The chemical problem on this thioredoxin is how to cover a patch of aromatic and small nonpolar side chains while accommodating the asparagines and charged groups around its edge. The binder was a 67-residue minibinder that laid two helices across that patch. Nothing was measured in a lab: the structures were predicted, and each effect was judged from the computed interface.

Target sequence: MPINTINSSEEFKRIINSGKPVVIDFFAAWCNNCRITYPFFEEFSKDAPGVDFWKLDIDDHPDVSKEIDIKSLPTFIFFRSGAKVGEVLGADPAGLHGLIQTAKKATA

Starting binder: DEEKEEKKEELKEELKLLDKMIEFLEKMRKKLKKKKDDDDEEEVENIEAIINALEAEKEEVEKELNQ

Predicted structure:
Amino acid sequence: MPINTINSSEEFKRIINSGKPVVIDFFAAWCNNCRITYPFFEEFSKDAPGVDFWKLDIDDHPDVSKEIDIKSLPTFIFFRSGAKVGEVLGADPAGLHGLIQTAKKATA
Amino acid sequence: DEEKEEKKEELKEELKLLDKMIEFLEKMRKKLKKKKDDDDEEEVENIEAIINALEAEKEEVEKELNQ
Repeated sequence: MPINTINSSEEFKRIINSGKPVVIDFFAAWCNNCRITYPFFEEFSKDAPGVDFWKLDIDDHPDVSKEIDIKSLPTFIFFRSGAKVGEVLGADPAGLHGLIQTAKKATA
Repeated sequence: DEEKEEKKEELKEELKLLDKMIEFLEKMRKKLKKKKDDDDEEEVENIEAIINALEAEKEEVEKELNQ
């Protein structure tokens, strides 16, 4: 049930190219809005069983953050076949729900 | 007709979801205010901003539902 943390840029590349829809929570430990938003991410993931859910600490992986061009936190990105399909910037629980529902429909 | 009724049902479900999000955030805010931690004041302000945004979205859904 818990959402797993990405531990390397190699793992990040493997995950987004896995062939499944993937939604990633880009966060940092100091980010209040990330902590406020995370329970929604966790709850909404329960209704999307065909989608892979991960989180990535941008301070631990500045290479990934720079490559993806993360400019605000939290950022949630829906990846499919290695490409960004959609994103939600900042603490937006309603937008996050919509992003995850879109990813869920991609599994059909 | 059936399409209008199906859309109305979707809007009602969206309102329920928005209400649940607001309720959850209000509980979070209440817990933080009881702690009286100065560092928590910014987090409370952030929660209030998110609630205000959700309330505005709720108003838009209500307008669409009543058309």

On the binder's first helix, L17 rested against target H97, while M21 reached target F40, F44, P93 and A94. Binder F24 lay over target P39 and F40, L25 met F40, and M28 met I36. On the second helix, binder E43 formed a salt bridge with target R35 and touched N32 and I36. Binder N46 hydrogen-bonded to target N33, I47 leaned on I36, and I50 covered A91 and P93. This was the initial working design, and changes were carried forward only when they improved on it.

L17F+N46D ranked worse. Binder F17 kept target H97 and added F44, but binder M21 lost F44, suggesting that the ring displaced a neighbor. Binder D46 hydrogen-bonded to target N32 instead of N33. Either change could have been responsible.

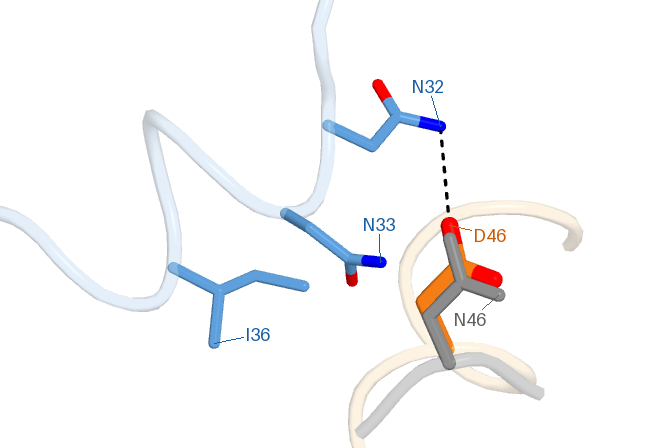
N46D near target N32, N33 and I36, with the old side chain gray, the new one orange and target residues blue. The close-ups each come from a single predicted structure, whose polar contacts are dashed; some don't hold up in repeat predictions, and the text doesn't count them.

L25F+I50L came out far behind in the prediction, with no reliable placement on the target. Binder L25 had met target F40, and I50 had covered A91 and P93. A bulkier ring or a differently branched chain may have spoiled that fit.

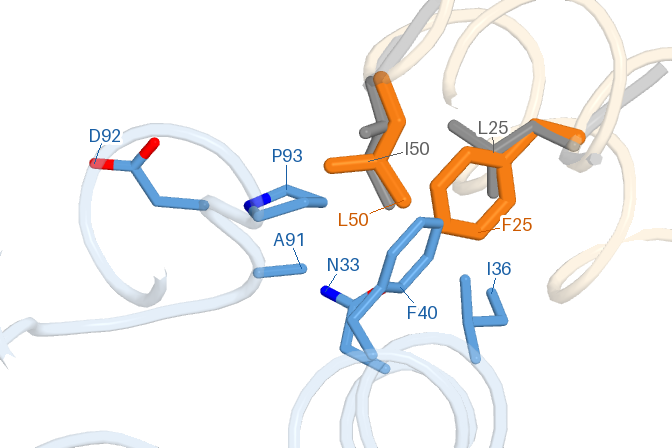
I50L and L25F overlaid on the earlier pose, near target I36, F40, A91 and P93.

The calculation strongly disfavored N46Y+I50A and left the binding mode uncertain. Tyrosine put a large ring where a small amide had bonded to target N33, while alanine removed most of the side chain covering target A91 and P93.

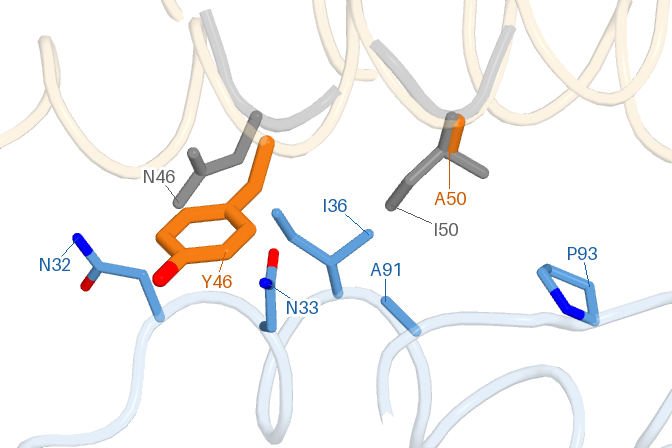
N46Y and I50A overlaid on the earlier pose, near target N33, A91 and P93.

L25V+I47V ranked far worse. Each change removed just one carbon, from the residues facing target F40 and I36 respectively. No dependable pose remained, perhaps because the shorter chains loosened the packing against the target or between the binder's helices.

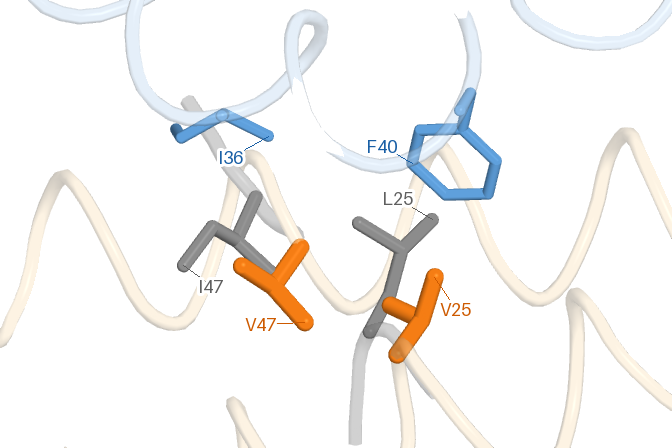
L25V and I47V beside target I36 and F40.

L17Q+L54S fell well behind, and the model could not place it confidently. Binder L17 had lain against target H97, whereas L54 only grazed A94. Making both polar probably sacrificed useful nonpolar surface.

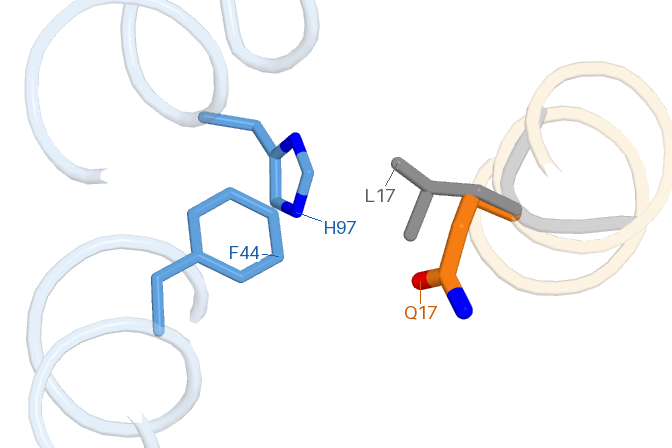
L17Q overlaid on the earlier pose, near target F44 and H97.

L17N+M28F was also heavily disfavored, with no trustworthy complex. Asparagine offered target H97 a polar group in place of leucine's hydrocarbon, and a rigid ring replaced the flexible methionine beside target I36. Both were plausible costs.

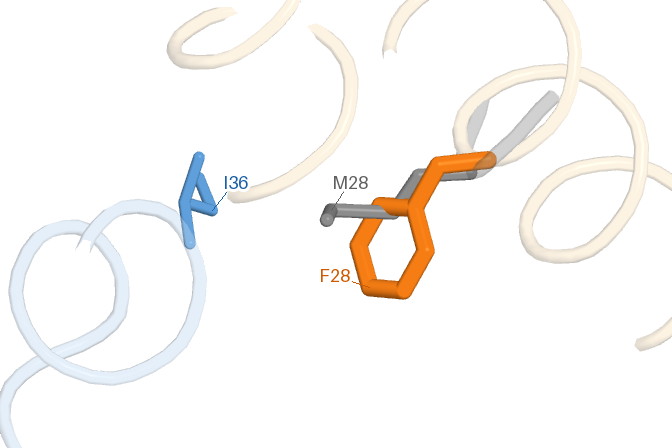
M28F overlaid on the earlier pose, beside target I36.

F24Y+E57Y ranked about level with the working design and was not kept. Binder Y24 covered target P39 and F40 as phenylalanine had, and Y57 settled against target A94, which glutamate had only brushed. The added contact brought no net predicted gain.

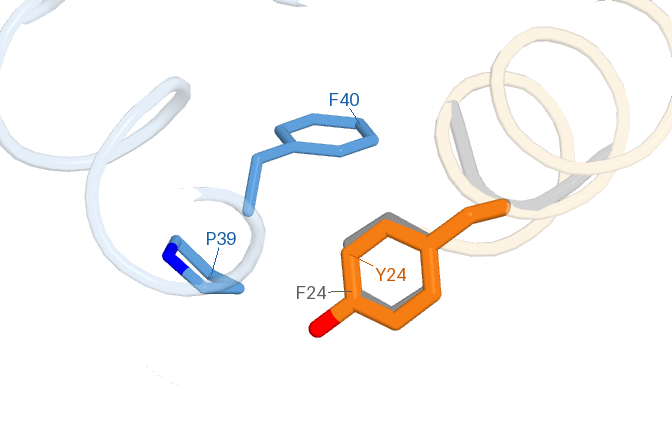
F24Y beside target P39 and F40.

N46Q+I47W came out far behind and lacked a credible pose. Glutamine lengthened the amide that had bonded to target N33, and tryptophan put a much larger group next to target I36. Crowding was a possible explanation.

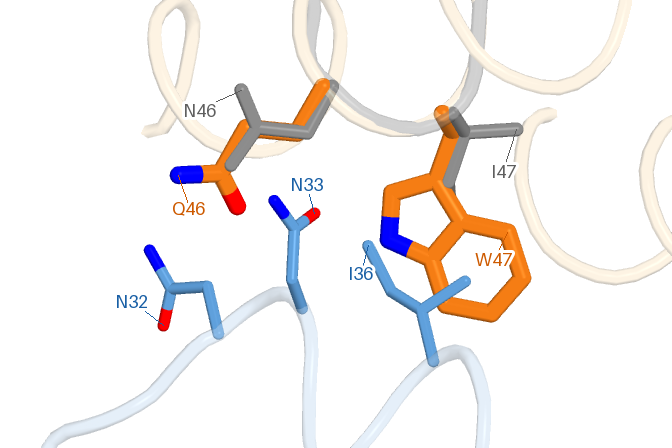
N46Q and I47W overlaid on the earlier pose, near target N32, N33 and I36.

L25F+L54V ranked much worse, with its placement unresolved. Valine shortened a residue that had scarcely reached target A94. This was another large loss involving phenylalanine opposite target F40, which cast suspicion on L25F without isolating it.

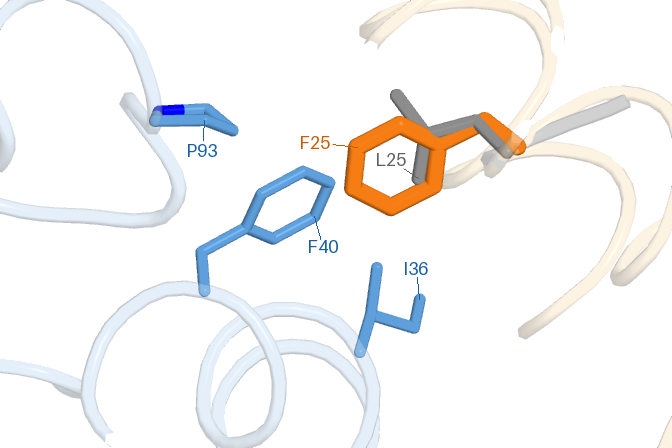
L25F overlaid on the earlier pose, near target I36, F40 and P93.

The prediction put L17S+I47F far behind and found no firm arrangement for it. Serine removed most of the side chain facing target H97, while phenylalanine demanded more room beside target I36.

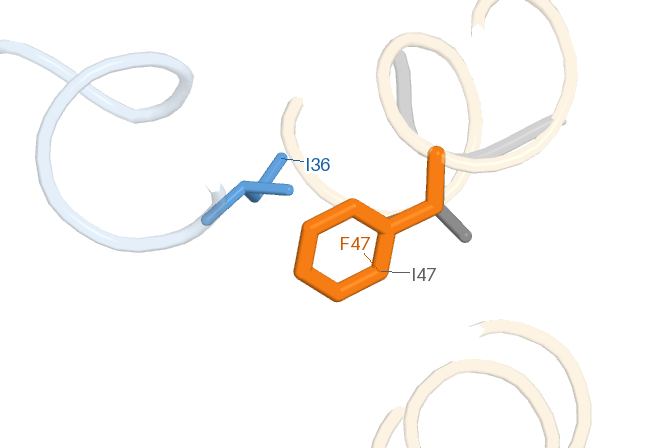
I47F overlaid on the earlier pose, beside target I36.

I47S+I50H was strongly disfavored. The two isoleucines had covered target I36, A91 and P93, which offer polar side chains little compensation for shedding water. That mismatch may explain why no convincing pose emerged.

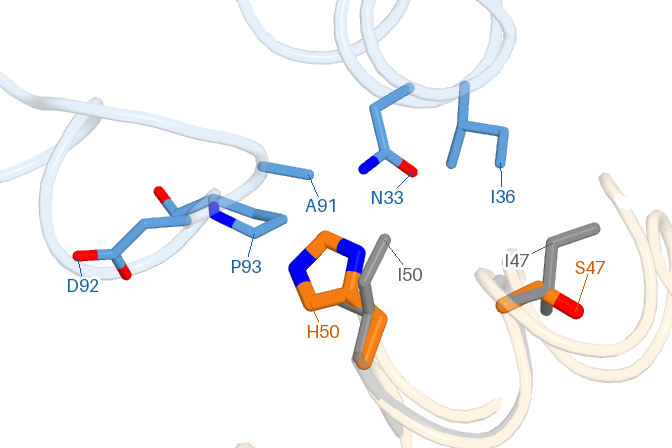
I50H and I47S overlaid on the earlier pose, near target I36, A91 and P93.

L25V+E42H ranked far worse, again without a reliable pose. Binder E42 had only skimmed target N32, so the shortened residue facing target F40 was the likelier culprit. Both larger and smaller replacements for binder L25 had now accompanied large losses.

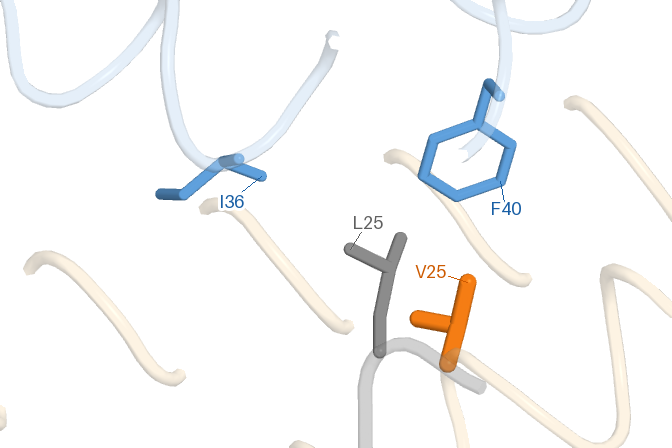
L25V beside target I36 and F40.

L18E+I50S finished far behind in the prediction, its binding mode undetermined. Glutamate introduced a charge where leucine had grazed target A94, and serine presumably left target A91 and P93 poorly covered.

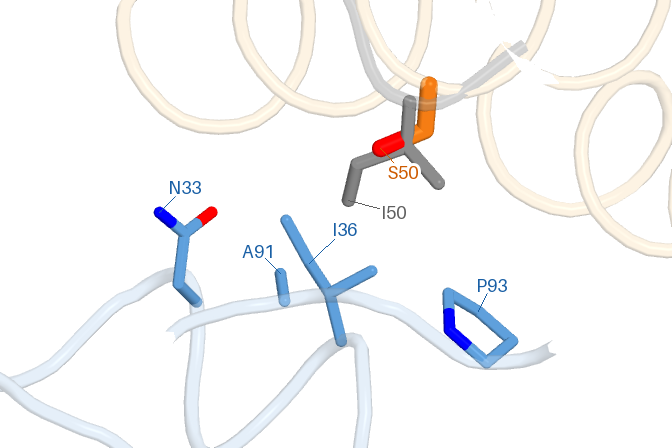
I50S overlaid on the earlier pose, near target I36, A91 and P93.

D38P+N46D came out ahead and became the working design. Binder D46 again exchanged the hydrogen bond to target N33 for one to N32, and binder I50 gained contact with target I36. Position 38 had no steady target contact before or after, so proline may have acted by shaping the start of the second helix. Since N46D had also appeared in a losing design, the hydrogen-bond switch could not take the credit alone.

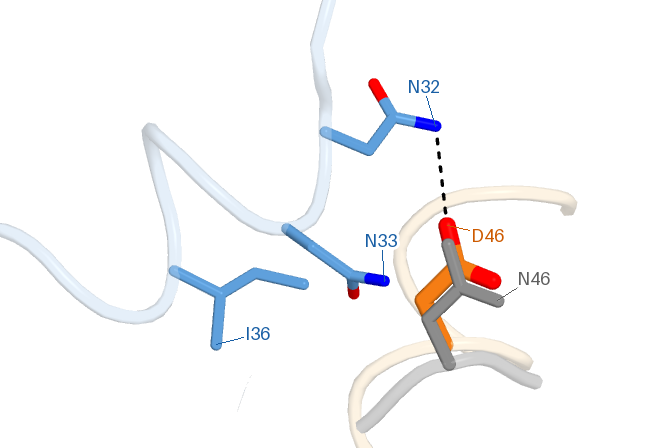
N46D near target N32, N33 and I36.

L17T+L25H ranked far worse than this new working design and could not be placed with confidence. Both leucines, facing target H97 and F40, gave way to more polar residues, probably eroding the first helix's nonpolar face.

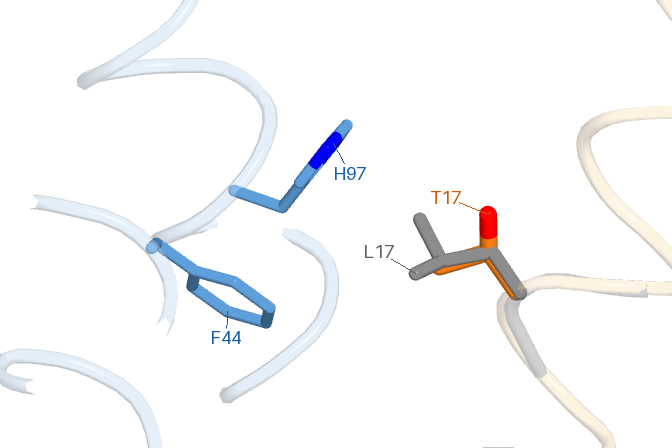
L17T overlaid on the earlier pose, near target F44 and H97.

The calculation favored I50V+E57Q, and both changes joined the working design. Binder V50 retained target P93 but gave up I36 and A91. Binder E57 had sat close to the likewise negative target D92, whereas neutral Q57 lightly touched D92 and A94. Relief of that repulsion was a reasonable explanation, though the changes were not separated and the earlier design with neutral Y57 had only tied. Valine preserved isoleucine's nonpolar, beta-branched character, unlike the earlier replacements at 50.

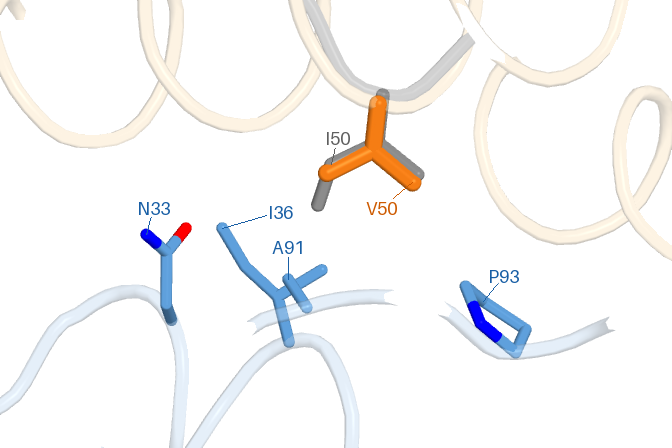
I50V near target I36, A91 and P93.

M21F+L54M ranked worse. Binder F21 kept methionine's contacts with target F40, F44, P93 and A94 and added H97, while M54 reached target P93 where leucine had only brushed A94. The contacts did not explain the loss, although a rigid ring might have fitted less comfortably than methionine.

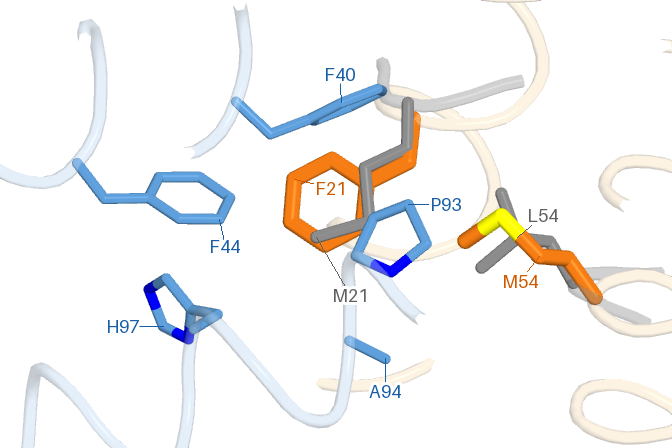
M21F and L54M among target F40, F44, P93, A94 and H97.

L17S+Q57Y came out far behind, with no dependable pose. Tyrosine replaced the glutamine near target D92 and A94, but it had been tolerated in an earlier design. Losing the leucine against target H97 therefore seemed the likelier cause.

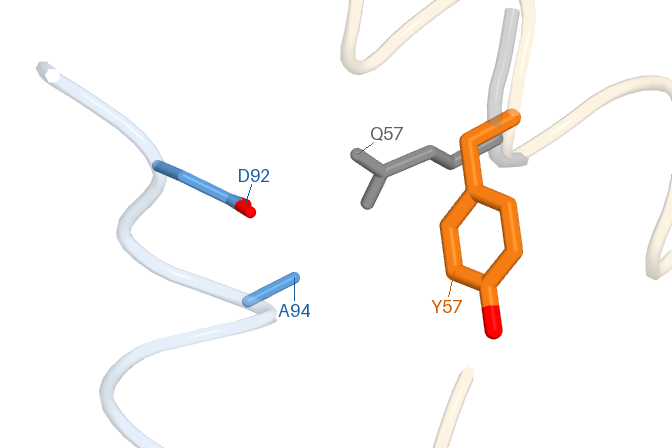
Q57Y overlaid on the earlier pose, near target D92 and A94.

L17V+F24Y was disfavored, though it kept a defined pose. Binder V17 still met target H97, Y24 still covered P39 and F40, and binder M21 gained contact with H97. Given the earlier tie involving F24Y, the shorter valine was the more probable cost.

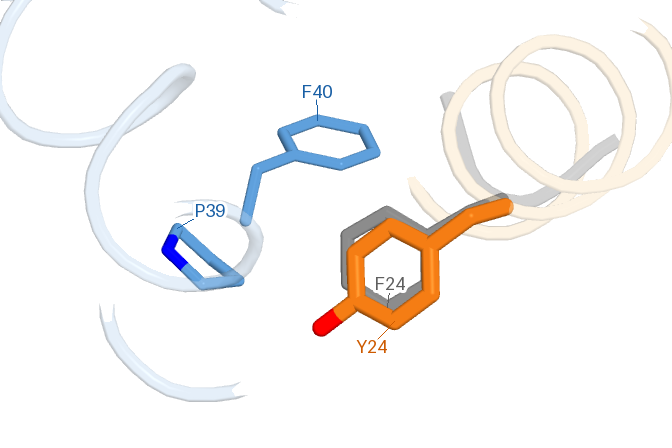
F24Y beside target P39 and F40.

The best design overall carried D38P+N46D+I50V+E57Q. It ranked better than the start and had a confidently predicted interface.

Final binder: DEEKEEKKEELKEELKLLDKMIEFLEKMRKKLKKKKDPDDEEEVEDIEAVINALEAQKEEVEKELNQ

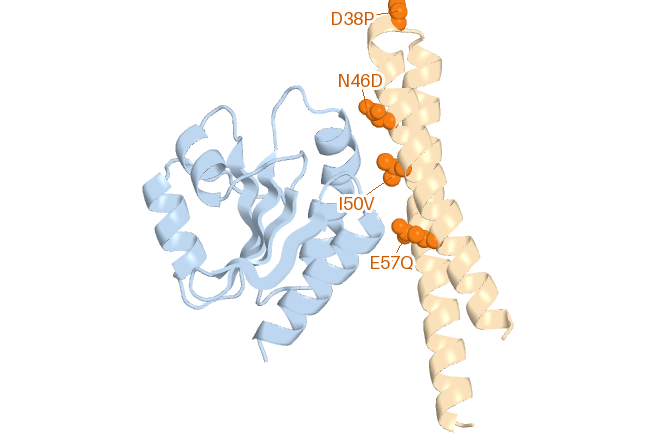
The whole final complex, with the target pale blue, the binder pale orange and the side chains that differ from the start as orange spheres.

For this target, the predictions favored a closely fitted nonpolar face: binder L17 against target H97, flexible M21 among F40, F44, P93 and A94, an aromatic ring at 24 over P39 and F40, and L25 against F40. Binder M28 and I47 covered target I36, and a beta-branched residue at 50, valine in the best design, met P93. At the polar edge, the favored design kept binder E43 paired with target R35, a pairing never varied, and had D46 bonded to target N32 and neutral Q57 near target D92. It also had proline at 38, away from the target.

The predictions argued against polar residues at binder positions 17, 25, 47 and 50, against added bulk at 17, 21, 25, 28, 46 and 47, and against shortening 17, 25 or 47. Because every change came paired with another, these preferences remain inferences, best supported where several designs agreed.